Nanobody design against a HigB family toxin

The target was a HigB family toxin from a type II toxin-antitoxin system of Rhodospirillales, possibly a single domain of the protein.

Target sequence: MRIIARKVLVDFWSRHPETEKPLKAWFDRTRKAHWQSPQDVLDVFGTAKIINAERIRFKIHGNDYRLIVAFRFDVQIAWIKFVGTHAQYDKIDAKTVDKF

Starting nanobody (VHH): QVQLVESGGGLVQAGGSLRLSCAVSGRTSSTYQNGWFRQAPGKEREFVAGIYVRNGIAYVADSAKGRFTISRDNAKNSVYLQMDSLKPEDTALYYCAAYVPTPYRGGGPPPSHYYWGQGTQVTVSS

Here is the predicted structure of the unmutated complex.
Amino acid sequence: MRIIARKVLVDFWSRHPETEKPLKAWFDRTRKAHWQSPQDVLDVFGTAKIINAERIRFKIHGNDYRLIVAFRFDVQIAWIKFVGTHAQYDKIDAKTVDKF
Amino acid sequence: QVQLVESGGGLVQAGGSLRLSCAVSGRTSSTYQNGWFRQAPGKEREFVAGIYVRNGIAYVADSAKGRFTISRDNAKNSVYLQMDSLKPEDTALYYCAAYVPTPYRGGGPPPSHYYWGQGTQVTVSS
Repeated sequence: MRIIARKVLVDFWSRHPETEKPLKAWFDRTRKAHWQSPQDVLDVFGTAKIINAERIRFKIHGNDYRLIVAFRFDVQIAWIKFVGTHAQYDKIDAKTVDKF
Repeated sequence: QVQLVESGGGLVQAGGSLRLSCAVSGRTSSTYQNGWFRQAPGKEREFVAGIYVRNGIAYVADSAKGRFTISRDNAKNSVYLQMDSLKPEDTALYYCAAYVPTPYRGGGPPPSHYYWGQGTQVTVSS
């Protein structure tokens, strides 16, 4: 899938170095994937949660960080909408956040 | 532009079954997905099940896996949620939804539009 944008993850792990490896792993797996539905995503990322028709929340580095991604499987695009600590995630609305 | 009306809620004993219906009307040709969400008292609205209009691929939340089935009748413009093996934890107001994304034309991510019904109450007693 096409991911918009890798720079968002690079900027985040430069401030949170412990997230570099798990975010790179997420990015590499997603970039190579041809998922057709949210279930295909959950089959790979078992701790992920479906938020709505577009959005899936991922756990990064155990429970410490959250990643929200909007998917359009028909055009094979993924938009990164949020990356942050668990505490930052608790202060946003996962359904509407549009940080990037 | 899209109207949704849920029905089929009610009181049912644990282990029982219900079938929720959603009549979809208005400008329905642009609907990409239909879905069911639920909201229990004091909790946020949560995803239950979704279905793609074009190819009929269905998917469910982990809490509903193996128990709930979403389906769509294109001729009737209706969406259904078959709920089996009901538990008291399934007690909630159930909402039907239509997801209508804006067309992708490149550039930034497109905004998306949800349409919601009024909800139908499901109460599961022991």

The site covered a stretch around Q36, S37 and P38, the loop from I50 to E54, and R72 to D74, with I77 and W79 nearby. Numbering runs sequentially along each chain, with no antibody scheme applied. All structures and outcomes here came from prediction, and real binding may differ. Each variant was made from the incumbent, the best design up to that point, and compared with it.

Mutating binder Y to D at position 32 and Y to Q at position 99 was predicted to weaken binding. Y32, in CDR1, had packed against and hydrogen-bonded to target D74, while Y99, in CDR3, had lain against target A53 and E54 and hydrogen-bonded to E54. The variant could not be placed reliably. Losing both rings and putting an acid near D74 were plausible causes.

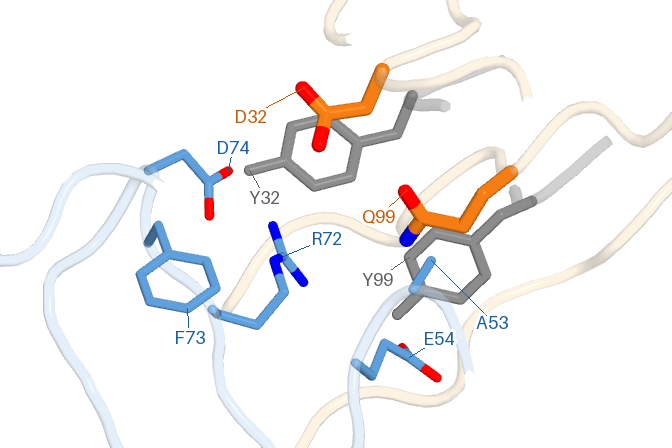
Binder Y to D at 32 and Y to Q at 99 near target A53, E54 and D74, with old side chains gray, new ones orange and target residues blue. These views use one predicted model apiece and draw its polar contacts as dashes; the text counts only contacts that most of the models share.

Y to I at position 32 with Y to D at position 99 was predicted to be very harmful, and no dependable pose emerged. Isoleucine could not replace the hydrogen bond to target D74, and aspartate may have been repelled by target E54.

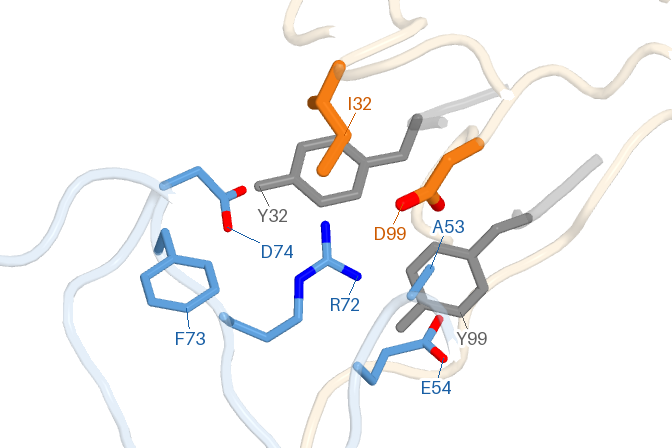
Binder Y to I at 32 and Y to D at 99 near target A53, E54 and D74.

I to H at position 57, together with Y to Q at position 99, was predicted to weaken binding. Binder I57, in CDR2, had only grazed target S37, so the loss of Y99 was the likelier cause, although the uncertain pose left this open.

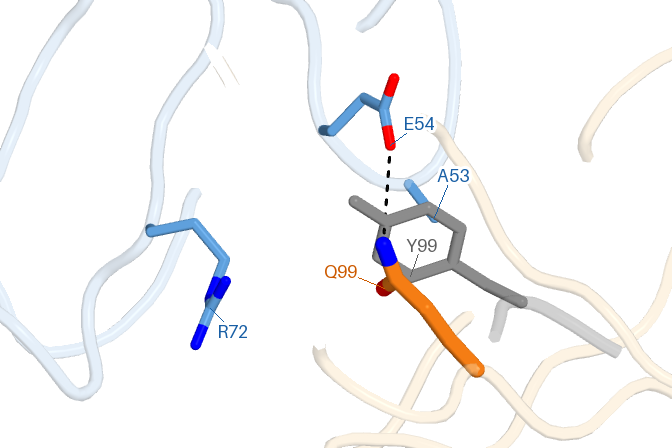
Binder Y to Q at 99 beside target A53, E54 and R72.

Changing Y to L at position 32 and Y to K at position 99 was predicted to weaken binding greatly. Lysine could in principle have paired with target E54, but the complex was not modelled with confidence. Opposite charge apparently did not make up for the two tyrosines.

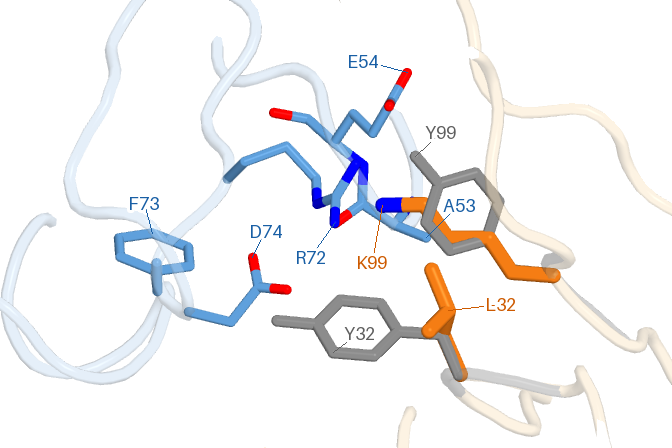
Binder Y to L at 32 and Y to K at 99, laid onto the earlier pose, near target E54 and D74.

In CDR2, Y to V at position 52 and Y to G at position 59 were predicted to be very harmful. Binder Y52 had rested on target S37 and P38, and Y59 on P38 and I50. No reliable pose remained, perhaps because shrinking both left too little against P38.

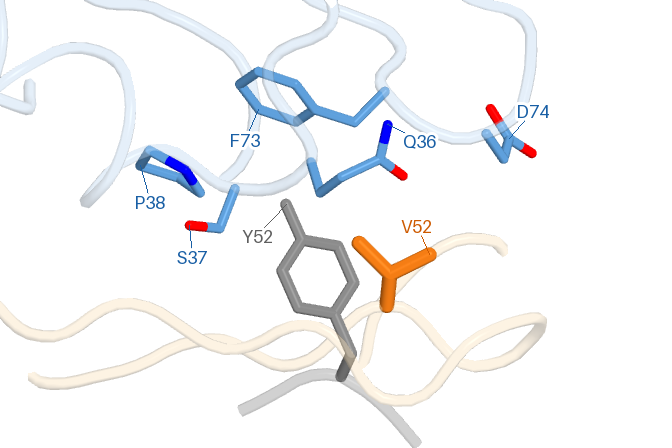
Binder Y to V at 52 near target Q36, S37 and P38.

S to G at position 30 with Y to S at position 59 was predicted to strengthen binding. Position 30, in CDR1, made no lasting contact either way. Serine 59 kept target P38 but gave up I50. Binder Y32 gained packing on target A53 and R72 and a hydrogen bond to the F73 backbone, while binder Y52 lost S37, S112 lost its bond to E54, and Y114 its packing on A53. The pair may have let CDR1 settle closer, though neither mutation could be credited alone. This variant became the incumbent.

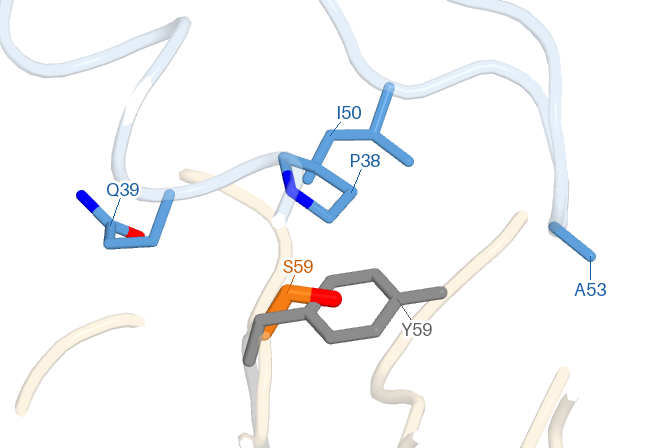
Binder Y to S at 59 beside target P38 and I50.

Y to Q at position 52 and P to M at position 110 were predicted to weaken binding sharply, leaving no trustworthy pose. Binder Y52 had packed on target P38 and hydrogen-bonded to the A53 backbone, whereas P110, in CDR3, had only brushed K95. Glutamine may have been too polar here, or the loop may have needed proline's stiffness.

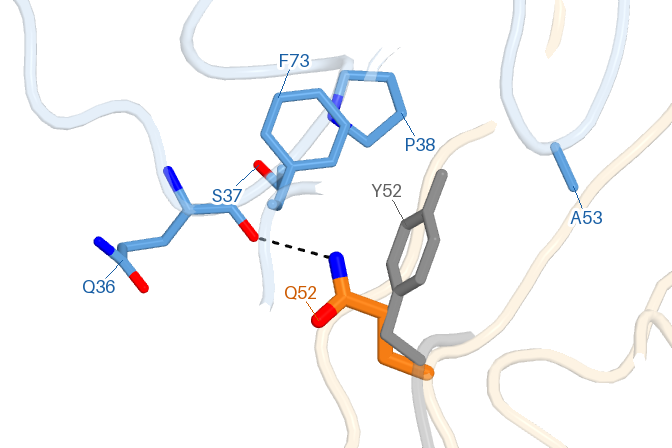
Binder Y to Q at 52 near target S37, P38 and A53.

In CDR3, G to L at position 107 and P to G at position 109 were predicted to be helpful. Binder G107 had just skimmed target W79 and K81, and P109 and both new residues made no persistent contact. The contacts did not explain the gain. Both mutations were carried into the new incumbent.

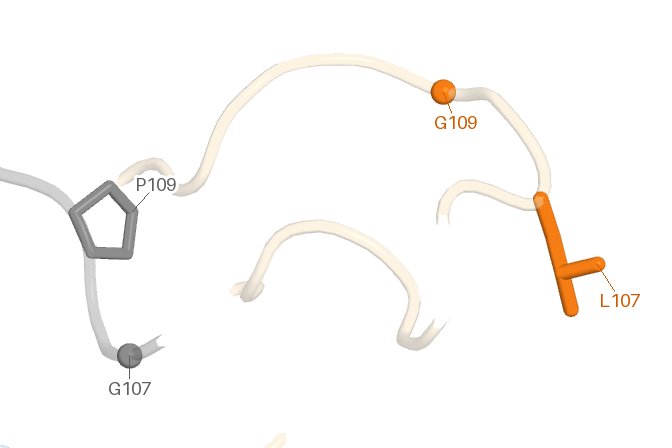
Binder G to L at 107 and P to G at 109, with the old binder laid onto the new pose and no target residue close enough to draw.

Y to Q at position 32 plus Y to K at position 99 was predicted to be very harmful. Binder Y32 had by then packed on target A53, R72 and D74 and hydrogen-bonded to the F71 and F73 backbone, and Y99 still held A53 and E54. The pose became unreliable, suggesting that flexible polar side chains were poor substitutes for these rings.

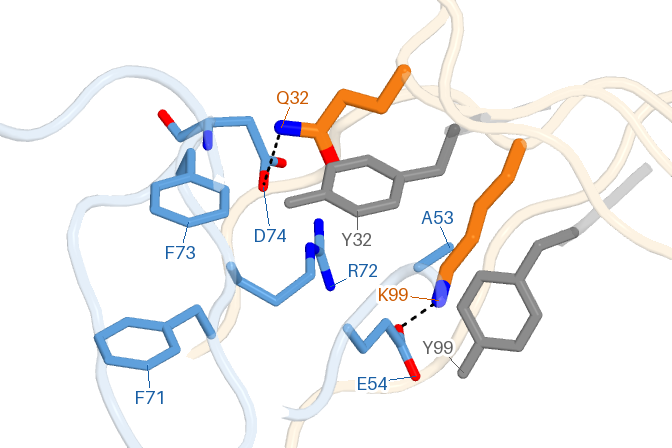
Binder Y to Q at 32 and Y to K at 99 near target A53, E54 and F71 to D74.

Mutating Y to E at position 104 and Y to V at position 114, both in CDR3, was predicted to weaken binding substantially. Binder Y104 had covered target V75 and I77, a hydrophobic patch ill suited to glutamate. Y114 had packed on N52 and hydrogen-bonded to the A53 backbone, a bond valine's side chain could not make. The variant had no convincing pose.

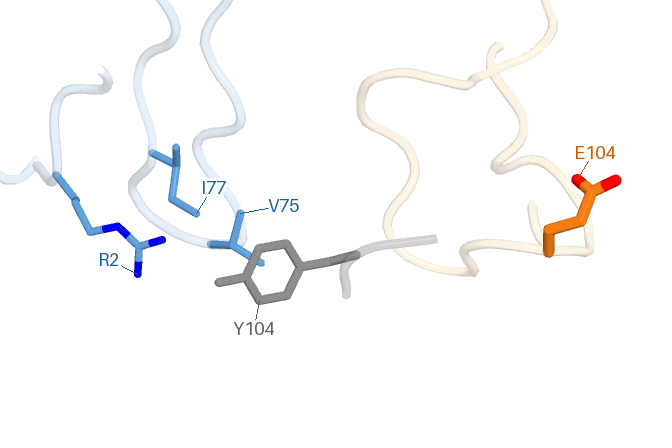
Binder Y to E at 104, laid onto the earlier pose, near target R2, V75 and I77.

S to F at position 59 with P to T at position 101 was predicted to weaken binding greatly. Phenylalanine reached target I50 as well as P38, and threonine, in CDR3, kept proline's packing on R72. However, binder R54 lost its hydrogen bond to target Q36 and Y32 its packing on A53. Binder E44 also moved away from the like charge of target D93, to no net benefit. Extra bulk at 59 or a looser CDR3 may have unsettled the fit.

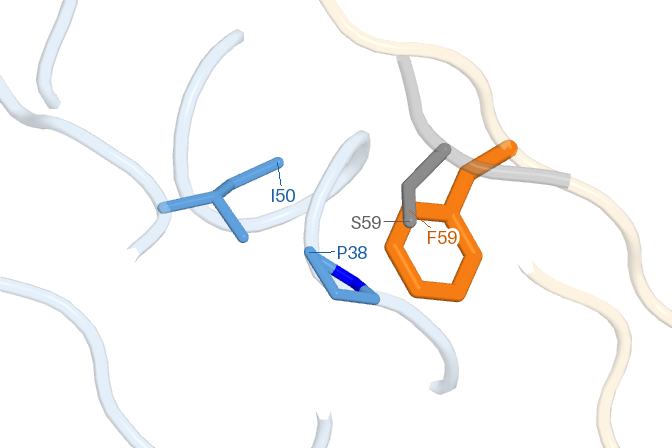
Binder S to F at 59 against target P38 and I50.

Y to F at position 32 and P to M at position 101 were predicted to be very harmful, with no well-defined pose. Phenylalanine lacked the hydroxyl suited to bonding with the target backbone at F71 and F73, and methionine replaced a rigid contact on R72. Either could have been responsible.

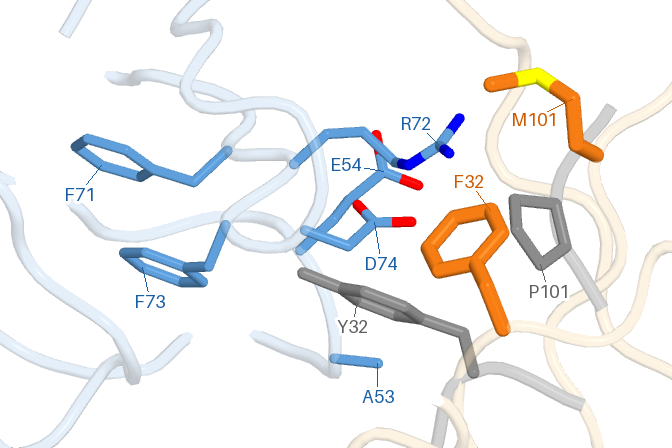
Binder Y to F at 32 and P to M at 101 near target E54 and F71 to D74.

Q to F at position 33, in CDR1, and N to R at position 55, in CDR2, were predicted to weaken binding. Phenylalanine kept the packing on target A53, and arginine packed on and hydrogen-bonded to Q36, which asparagine had scarcely reached. Binder Y52 and Y114 gained packing on A53, but Y32 lost it, and R54 lost its bond to Q36. The new arginine may simply have displaced its neighbour.

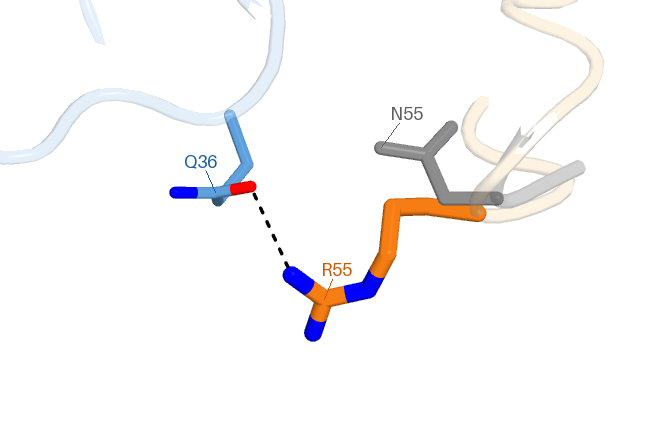
Binder N to R at 55 beside target Q36.

R to S at position 54 with S to Y at position 59 was predicted to weaken binding markedly. Binder R54, in CDR2, had hydrogen-bonded to target Q36 and packed on D74, and serine held neither. Tyrosine regained I50 and the pose shifted. New contacts from binder Q33, Y52 and L107 apparently did not offset these losses and the broken backbone bonds from Y32 to target F73 and Y52 to A53.

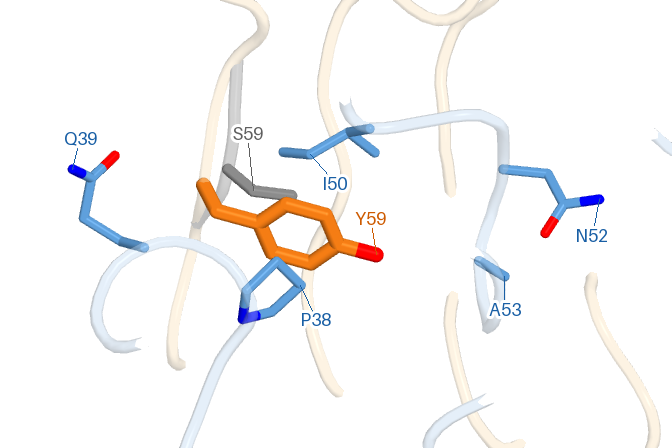
Binder S to Y at 59 near target P38, I50 and A53.

Y to L at position 52 and A to P at position 58 were predicted to strengthen binding. Leucine packed on target S37, giving up tyrosine's P38 contact and A53 backbone bond, and binder Y32 lost its packing on A53. Proline lightly touched Q39, where alanine had made no regular contact. The contacts offered little explanation, though proline may have stiffened CDR2. The pair entered the incumbent.

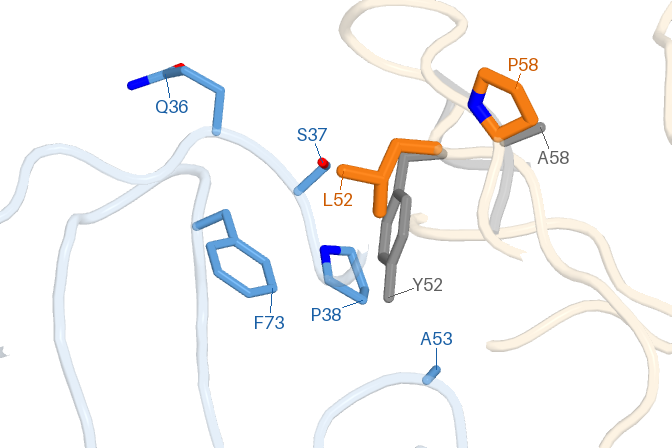
Binder Y to L at 52 and A to P at 58 near target S37, P38 and A53.

R to Y at position 54 and S to V at position 59 were predicted to be very harmful. Tyrosine gave up target Q36, packed along R72 to D74 and bonded to the F73 backbone, while valine added I50 and A53 to its P38 contact. The pose shifted, and binder Q33 gained target E54 and F37 gained K95. Binder Y32, however, lost R72, F73 and D74, apparently displaced by the new tyrosine.

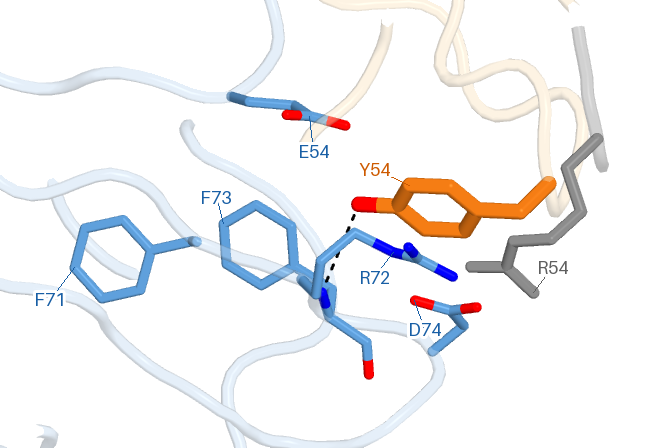
Binder R to Y at 54, with the old binder laid onto the new pose, near target R72, F73 and D74.

The best design overall carried S to G at 30, Y to L at 52, A to P at 58, Y to S at 59, G to L at 107 and P to G at 109. It was predicted to bind much more strongly than the starting nanobody, with a confidently modelled interface.

Final sequence: QVQLVESGGGLVQAGGSLRLSCAVSGRTSGTYQNGWFRQAPGKEREFVAGILVRNGIPSVADSAKGRFTISRDNAKNSVYLQMDSLKPEDTALYYCAAYVPTPYRGLGGPPSHYYWGQGTQVTVSS

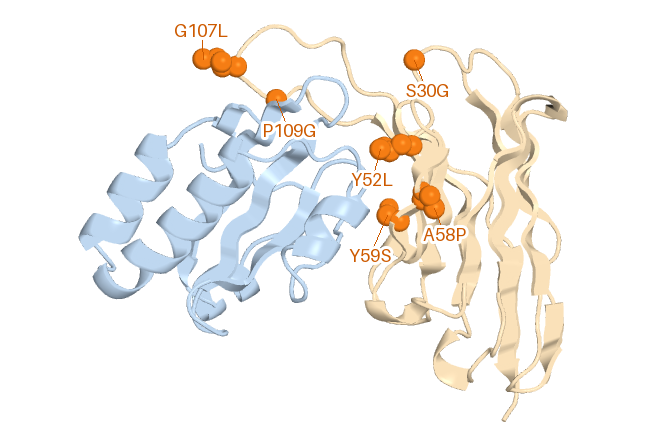
The final complex, with the target pale blue, the binder pale orange and side chains that differ from the start as orange spheres.

Since mutations came in pairs, preferences at single positions remained inferences. The predictions favored tyrosines at binder 32, against target R72 to D74, at 99, against A53 and E54, at 104, on I77 and W79, and at 114, by N52 and the A53 backbone. They also favored arginine at 54, spanning Q36 and D74, proline at 101 on R72, leucine at 52 on S37 alongside proline at 58, and a small serine at 59 on P38. Framework F37 and F47 packed on target N52 and I50, and E44 formed a salt bridge with K95 despite lying near D93. The changes to avoid were replacing those four tyrosines, even with a complementary charge, enlarging position 59, and adding contacts at the expense of those made by Y32 or R54.